Mutating a minibinder against a Lactococcus biotin/lipoyl-containing protein

Target, the biotin/lipoyl-containing protein from Lactococcus: MKDKHSDFIQENILHELTPLIFTSNRVSVLYKETHLVNCRIYLSKLVGVVHFSAKLSEGTTFTQGNILLYIEELRILNEVYMEQKGKVEAVYVKDNQFVMYGTPLILVRTT

Starting minibinder: SKELLEKMTQSDPEVAVLLFIKGGESEDDPEVQKEYKKFGLTEKELEEFFEDNIRTEEFKEMLTEGMEVINKRNQ

Here is the predicted structure of the unmutated complex.
């Protein structure tokens, strides 16, 4: 049987926000191709506040499905995940930054 | 490369978006081609410029500002 408590708690940001009840949600990634080979820019699909995952920094490699950051909207932490194994080439937002639809988030290069 | 970054920062803020994103999606777009000719650049020269600048604060600010302009225009 899947341990749903473990999935919910493994996110450091959810632990730090324990006094507030948050629901996490995974949404499809919004991205655009760029002029650079194998580089895609991830864009915000929502209006909300960005929260970084613990590992998010320029130069870090993520595997498919790893969480890069969250966008908090109305007590929902919407997960932005790495669509394909790759490297975070650039980060365009800061932790706790307000973002709108289309705001650039990160540049990723698939490997 | 510094010359190009300075020239690009003096242009409309959406120029970085046009060259970096729209050019990546549709290289034959007339607006993208107009900007290539205005800057006098090949696609390879632009690729090298972007590789050198994707992490600079100047480029990050241009890209973010350009996307804001485009998003407001499309509302």
């Amino acid at each position: 049987m899947k341990d749903k408590h473990s999935d919910f708690i493994q996110e450091n940001i959810l632990h730090e926000l324990t006094p507030l009840i948050f629901t996490s949600n995974r949404v499809s990634v919004l991205y655009k191709e760029t002029h650079l080979v194998n580089c895609r820019i991830y864009l915000s699909k929502l209006v909300g506040v960005v929260h970084f995952s613990a590992k998010l920094s320029e130069g870090t490699t993520f595997t498919q499905g790893n969480i890069l950051l969250y966008i908090e909207e109305l007590r929902i932490l919407n997960e932005v995940y790495m669509e394909q194994k790759g490297k975070v080439e650039a980060v365009y937002v800061k932790d706790n930054q307000f973002v709108m639809y289309g705001t650039p988030l990160i540049l990723v290069r698939t490997t | 490369s510094k010359e190009l970054l300075e020239k690009m920062t003096q242009s409309d803020p959406e120029v970085a978006v046009l060259l970096f994103i729209k050019g990546g999606e549709s290289e034959d777009d007339p607006e993208v081609q107009k900007e290539y000719k205005k800057f006098g650049l090949t696609e390879k020269e632009l690729e090298e410029f972007f590789e050198d600048n994707i992490r600079t604060e100047e480029f990050k600010e241009m890209l973010t500002e350009g996307m804001e302009v485009i998003n407001k225009r499309n509302q």

Every structure and every effect on binding described here was computed rather than measured.

1. Q10K, V17A and E47D together were predicted to be tolerated, and the starting design remained the incumbent. Binder positions 10 and 17 made no lasting contact with the target before or after. In helix 4, Glu47 had only grazed target His35, Leu36 and Val37, whereas the shorter Asp47 formed a backbone hydrogen bond with His35. That brought no net benefit, perhaps because binder Ile21 lost its packing on target Ile41.

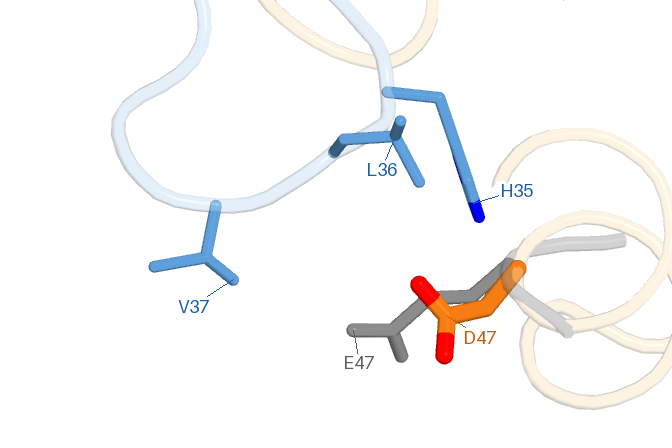
E47D beside His35, Leu36 and Val37, with the old side chain in gray, the new one in orange and the target's residues in blue. Throughout, dashed lines are the polar contacts of just the one model drawn; a bond that most other predictions lack is treated as absent in the text.

2. Pairing L19F with R55Y gave a large predicted loss. Binder Arg55, in a loop, had packed on target Glu58 and Glu89, forming a salt bridge with Glu89 and hydrogen bonding to its backbone. Tyr55 still packed and hydrogen bonded there, but offered this acidic patch no positive charge. That is a plausible cause, although Phe19, which like the leucine only brushed target His35, may have contributed.

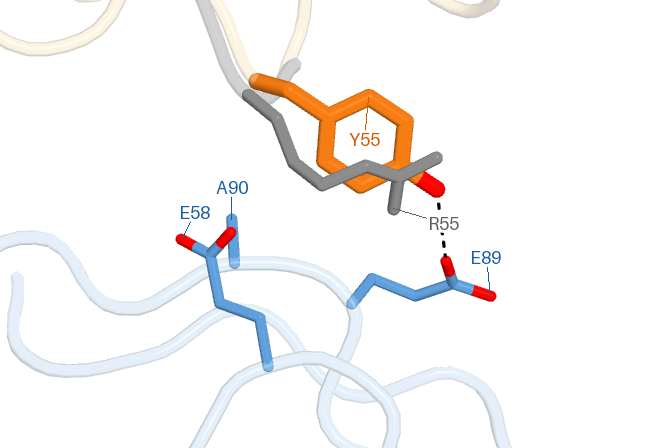
R55Y with target Glu58, Glu89 and Ala90.

3. E43D with E47D made no appreciable predicted difference and was not kept. Both mutations shortened a helix 4 acid while preserving its charge. Binder Asp43 retained the packing and backbone hydrogen bond to target His35, and Asp47 stayed peripheral. Elsewhere, binder Lys22 picked up contacts with target Glu33 and Thr34, while the salt bridge from binder Glu25 to target Lys32 lapsed.

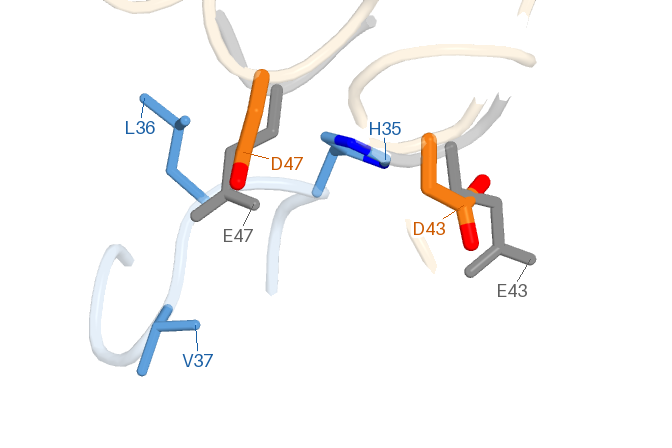
E47D and E43D near target His35, Leu36 and Val37.

4. G24S and E47Y were predicted to be tolerated, leaving the incumbent in place. Binder Tyr47 packed on target His35 and hydrogen bonded to it, a fuller contact than the glutamate had made. However, Ser24 in helix 2 lost the glycine's faint touch on the target, binder Glu43 lost its hydrogen bond to His35, and binder Glu25 left target Lys32. The gains and losses may have cancelled.

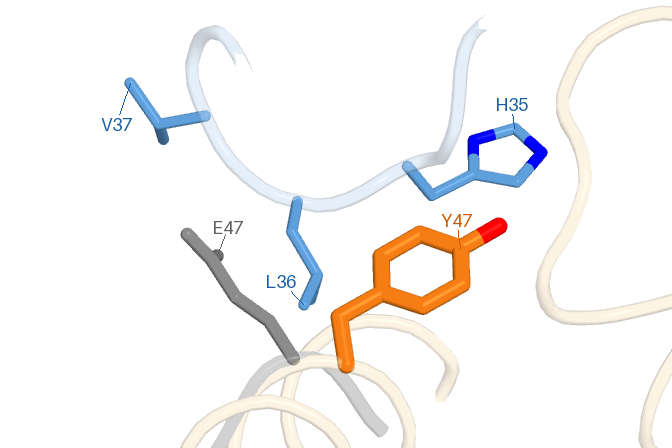
E47Y alongside target His35, Leu36 and Val37.

5. The variant carrying I21L and L63F came out level with the incumbent in the prediction and was set aside. In helix 2, binder Leu21 kept the packing on target Lys32 and added a backbone hydrogen bond with His35, but gave up Ile41. In helix 5, the larger Phe63 retained target Ile41 and Tyr92 and also reached Pro104. Both sites apparently had room for a different hydrophobic shape.

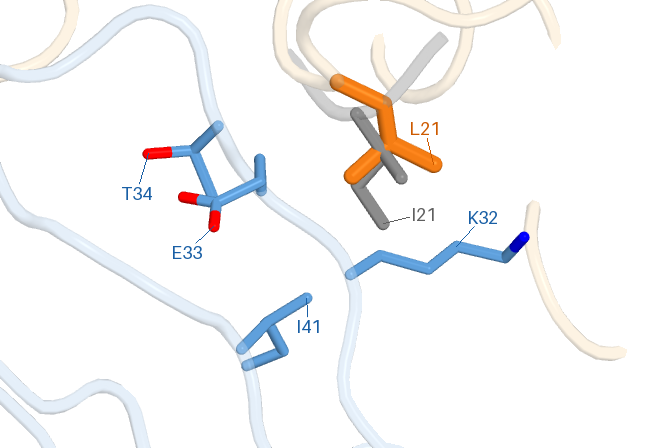
I21L with target Lys32, Glu33, Thr34 and Ile41.

6. K60M plus N71F was predicted to be damaging. Binder Lys60 in helix 5 had used its amine for a salt bridge with target Glu58 and a hydrogen bond to the Val91 backbone, while packing on Tyr92. Methionine preserved only the packing. Binder Phe71 likewise lay against target Tyr101 and Gly102 but lacked the asparagine's hydrogen bond to the Tyr101 backbone. Nonpolar contact seemed a poor substitute at one or both sites.

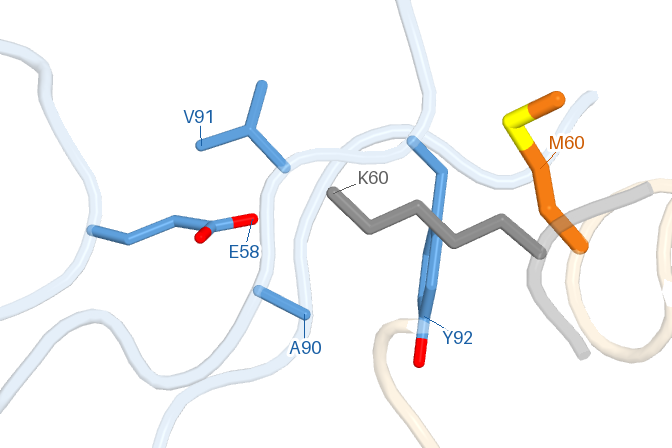
K60M facing target Glu58, Val91 and Tyr92.

7. E6L, E35Y and E43D yielded a predicted gain, and this variant became the incumbent. Binder Leu6 in helix 1 and Tyr35 in helix 3 had no persistent target contact, just like the glutamates they replaced. Binder Asp43 now only skimmed target His35, while binder Ile54 acquired a backbone hydrogen bond with target Tyr92. These contacts hardly explain the gain. Since E43D had appeared in a neutral variant earlier, an indirect effect of the other mutations on the binder's fold is possible.

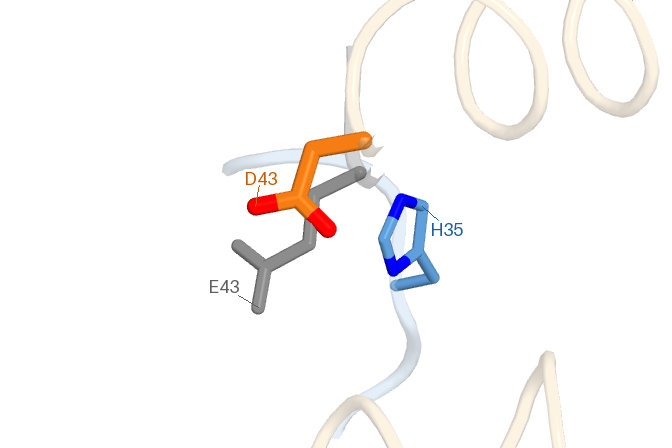
E43D next to target His35.

8. Combining E47V, E51D and I54F led to a predicted loss. Binder Glu51 in helix 4 had packed on target Leu36 and formed a salt bridge with Arg109. Asp51 kept the charge but lost the bridge and most of the packing, presumably for lack of reach. Binder Val47 remained marginal, and Phe54 in the loop extended the isoleucine's packing on target Leu36 and Leu107 to Glu89 and Ala90. That broader coverage did not rescue the variant.

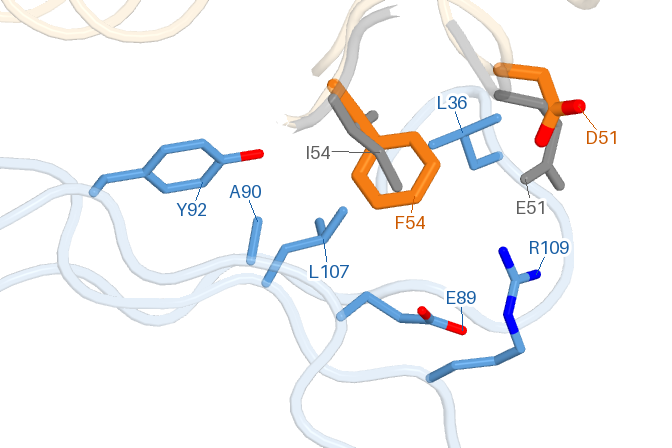
I54F and E51D among target Leu36, Glu89, Ala90, Leu107 and Arg109.

9. L46H and K60Y were predicted to be damaging. Binder His46 in helix 4 packed on target His35, as the leucine had. Binder Tyr60 lay on target Tyr92 and Pro104 and hydrogen bonded to Gln97, but the lysine's links to Glu58 and the Val91 backbone disappeared. Binder Arg55 also lost packing. As with methionine, removing the amine at position 60 was a likely cost.

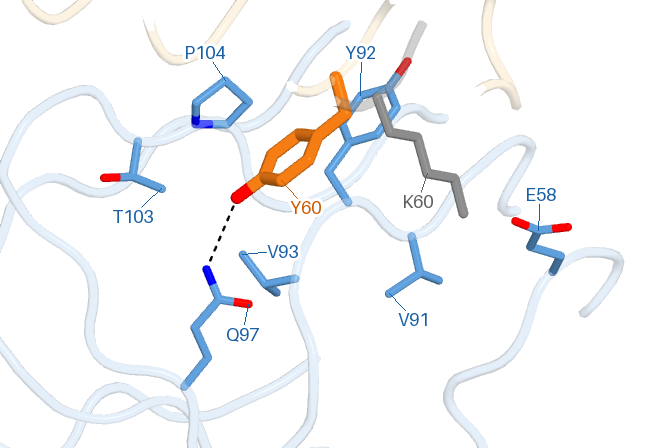
K60Y with target Glu58, Val91, Tyr92, Gln97 and Pro104.

10. A predicted loss followed from L19I with F50Y. Binder Ile19 remained at the fringe of target His35, and Tyr50 in helix 4 packed on His35 and Leu36 like the phenylalanine. The salt bridge between binder Glu25 and target Lys32 went, but it had also gone in tolerated variants, so the contacts offer little explanation. The added hydroxyl or the beta-branched isoleucine may have fitted poorly.

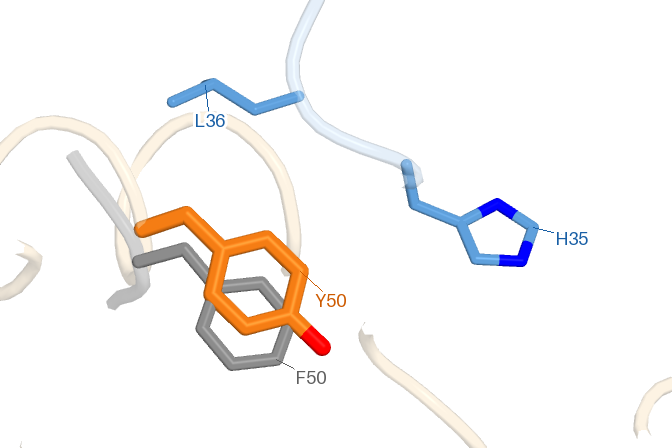
F50Y against target His35 and Leu36.

11. F20Y, L46E and N71M together were predicted to be severely damaging. Binder Tyr20 in helix 2 kept the phenylalanine's packing on target Thr34, Leu36 and Leu107 and its main-chain hydrogen bond with His35. Binder Glu46 still packed on His35, while Met71 exchanged a hydrogen bond to the target Tyr101 backbone for packing. Placing a hydroxyl and a carboxylate at formerly nonpolar contacts could have carried a desolvation cost, though no mutation was tested alone.

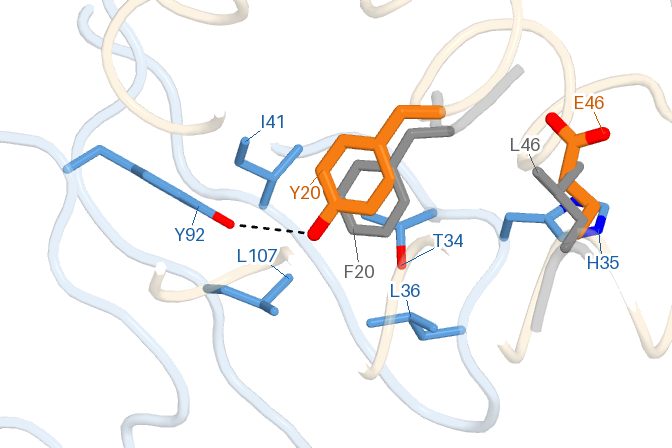
F20Y and L46E near target Thr34, His35, Leu36 and Leu107.

12. E25D with R55Q was predicted to be damaging. The shorter Asp25 in binder helix 2 no longer engaged target Lys32. Binder Gln55 kept the hydrogen bond to the target Glu89 backbone but lost the salt bridge and the packing on Glu58, Glu89 and Ala90. Together with the tyrosine variant, this suggested that hydrogen bonding alone could not replace the arginine's charge and reach.

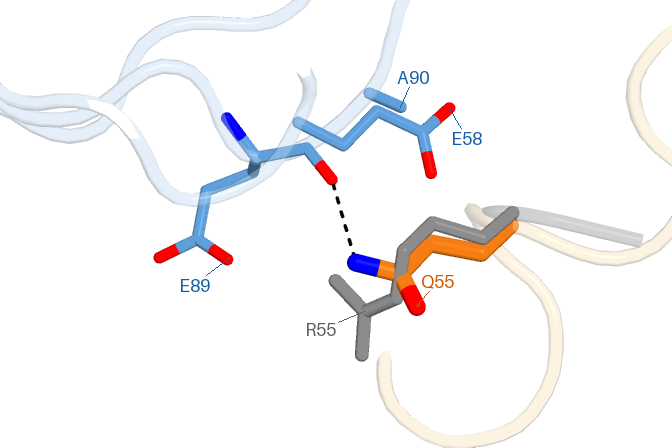
R55Q beside target Glu58, Glu89 and Ala90.

13. T9F and L63F were predicted to be advantageous, and both were carried into the new incumbent. Binder position 9 in helix 1 stayed clear of the target. Phe63 traded the leucine's contact with target Ile41 for Pro104 while keeping Tyr92, and nearby, binder Phe59 settled on Tyr92 and Met67 on target Leu43. An aromatic ring plausibly suits a surface of tyrosine and proline rings. Still, L63F had been neutral alongside I21L, so it cannot take sole credit.

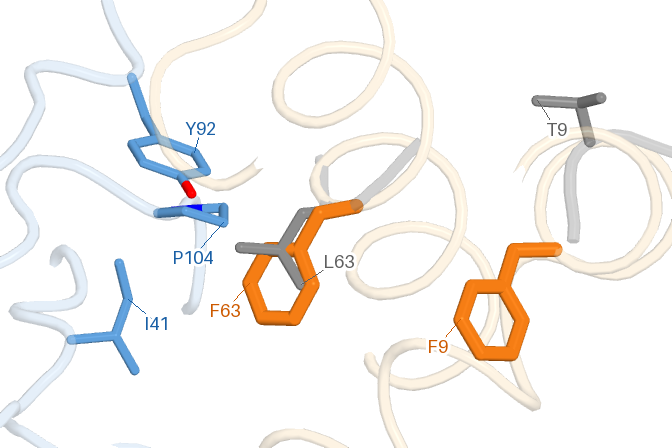
L63F and T9F, with target Ile41, Tyr92 and Pro104.

14. For F20N with M67F, the predicted loss was large. Binder Asn20 hydrogen bonded to the target His35 backbone but abandoned the phenylalanine's packing on Thr34, Leu36 and Leu107. In helix 5, Phe67 kept the methionine's contacts with target Leu43 and Pro104 and added Ile41. Leaving the hydrophobic patch under position 20 uncovered seems the likelier cause, although the bulkier Phe67 may also have disturbed the fit.

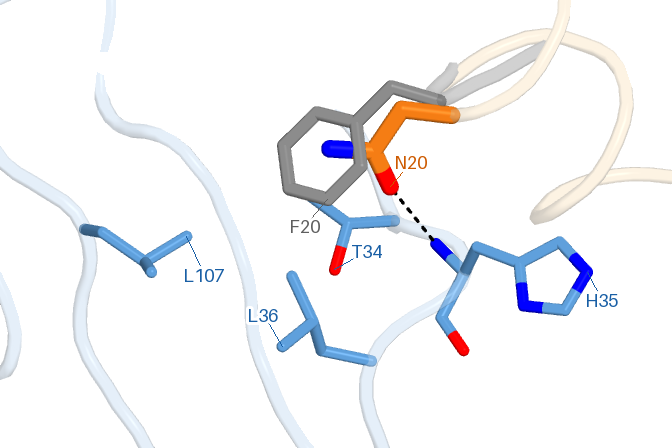
F20N over target Thr34, His35, Leu36 and Leu107.

15. E25K, F50I and E51A were predicted to be strongly damaging. Binder Lys25 put a positive charge where glutamate had paired with target Lys32, and made no lasting contact. Ile50 held on to target Leu36 but lost His35, while Ala51 could not bridge to Arg109 and scarcely reached Leu36. Each mutation removed an interaction, so the cost may have been shared.

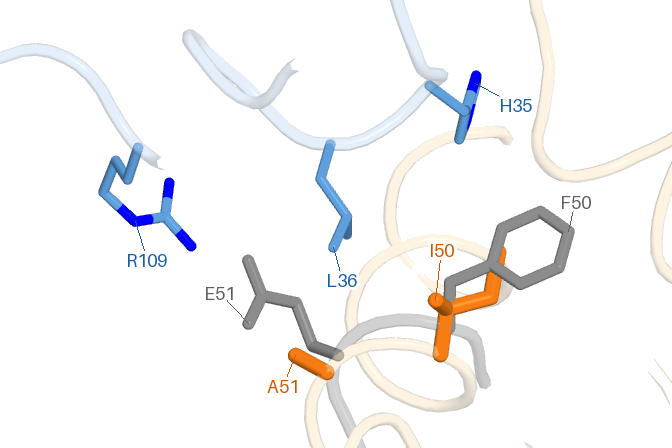
F50I and E51A with target His35, Leu36 and Arg109.

16. The combination of L19S, E25Q and F59I produced a large predicted loss. Neutral Gln25 in the binder lost the salt bridge to target Lys32, and Ile59 in helix 5 lost the phenylalanine's packing on target Tyr92. Binder Ser19 remained peripheral, yet binder Leu46 and Phe50 both came off target His35, and Ile54 came off Leu36. Such widespread changes suggested a shifted pose, possibly because Leu19 had supported the binder's own core.

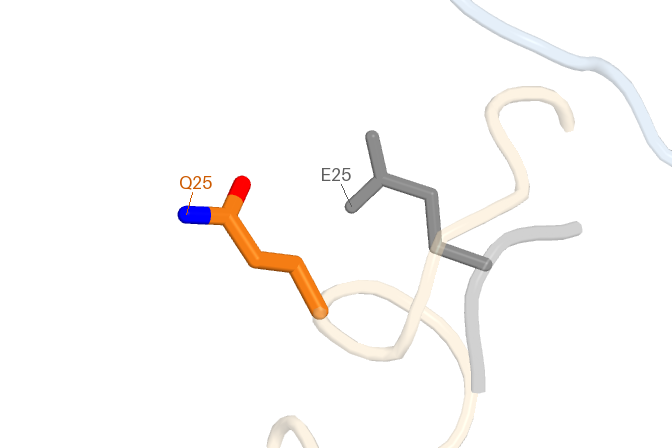
E25Q, with the old binder laid onto the new pose and no target residue close enough to be drawn.

17. F50M, K60S and F63Y were predicted to be highly damaging. The complex could not be modelled reliably, so the new contacts were unknown. In the incumbent, binder Phe50 had covered target His35 and Leu36, Lys60 had linked Glu58 and Val91, and Phe63 had rested on Tyr92 and Pro104. Altering these separate footholds at once may have left too little to define the pose.

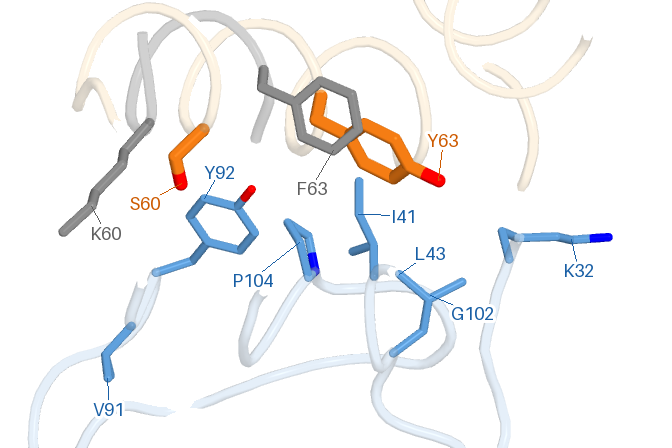
K60S and F63Y, with target residues including Ile41, Val91, Tyr92 and Pro104.

18. I21W alongside E51V brought a large predicted loss. Despite its bulk, binder Trp21 packed only on target Lys32, as the isoleucine had. Val51 lost the salt bridge to target Arg109 and made only glancing contact with Leu36, echoing aspartate and alanine at this position. The missing glutamate is a consistent explanation, though crowding by the tryptophan could not be excluded.

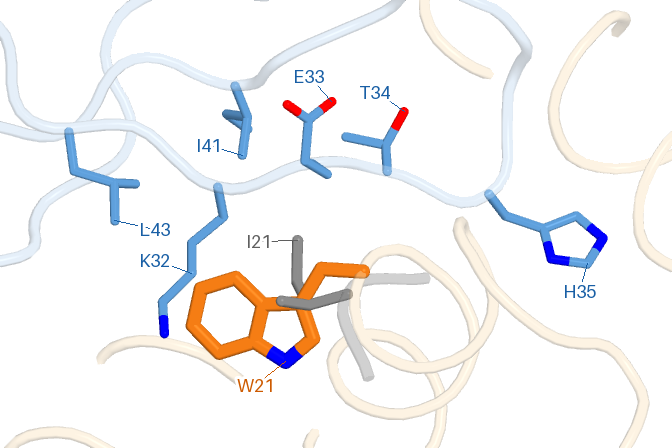
I21W with target Lys32, Thr34, His35 and Ile41.

19. L19F, F20Y and E51D together were predicted to be heavily damaging. Binder Phe19 stayed at the edge of target His35. Tyr20 retained target Thr34, Leu36 and the main-chain bond with His35, but lost Leu107. Asp51 only grazed target Leu36 and Arg109, with no salt bridge. Each mutation had already appeared in a losing variant, which suggested that even chemically similar replacements fitted poorly in this region.

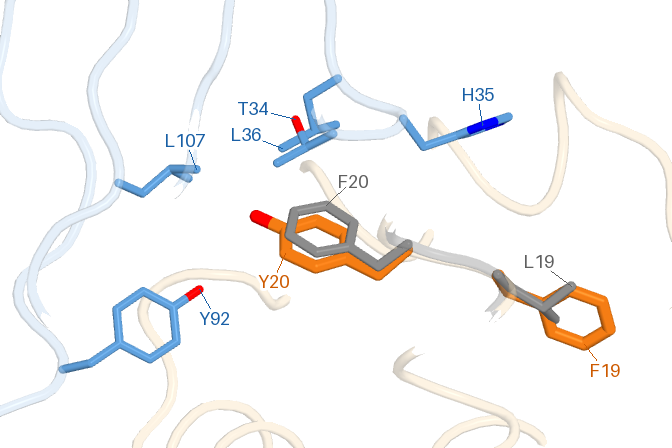
F20Y and L19F near target Thr34, His35, Leu36 and Leu107.

The best design overall was variant 13, which carried E6L, T9F, E35Y, E43D and L63F. It had a confidently modelled interface and a predicted gain over the start. Its sequence: SKELLLKMFQSDPEVAVLLFIKGGESEDDPEVQKYYKKFGLTDKELEEFFEDNIRTEEFKEMFTEGMEVINKRNQ

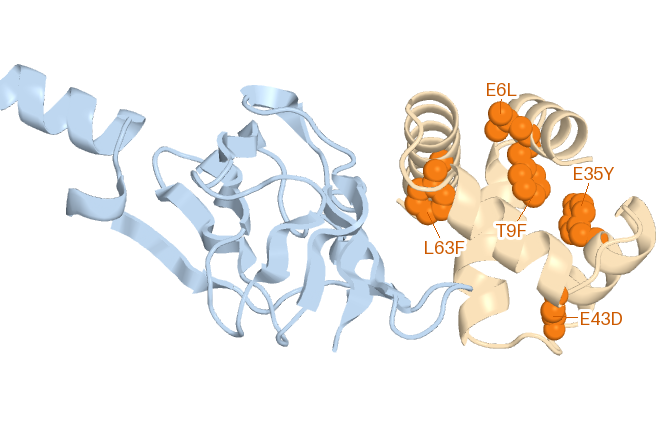
The whole final complex, with the target in pale blue, the binder in pale orange and the side chains that differ from the start as orange spheres.

Because mutations always came in groups, the preferences at single positions are inferences. The predictions favor a binder that covers the target's Thr34, His35, Leu36 and Leu107 patch with nonpolar side chains: Phe20, Leu46, Phe50 and Ile54, with the main chain at position 20 hydrogen bonded to His35. Helix 5 covers a second patch, with Phe59 and Phe63 on target Tyr92, and Phe63 and Met67 on Pro104. Binder Asn71 adds hydrogen bonds to the backbone of target Tyr101 and Gly102.

Around these patches, the predictions favor long, complementary charges: binder Glu51 for target Arg109, Arg55 for Glu89, and Lys60 for Glu58 and the Val91 backbone. The case for binder Glu25 against target Lys32 was weaker, since that bridge also lapsed in tolerated variants. Binder positions 43 and 47 allowed some variation, and both gains included hydrophobic replacements away from the interface.

The changes to avoid, on these predictions, are shortening or neutralizing the charged side chains at 51, 55 and 60, adding polarity at 20, 46 or 50, and replacing Leu19, which hardly met the target but was changed only in losing variants.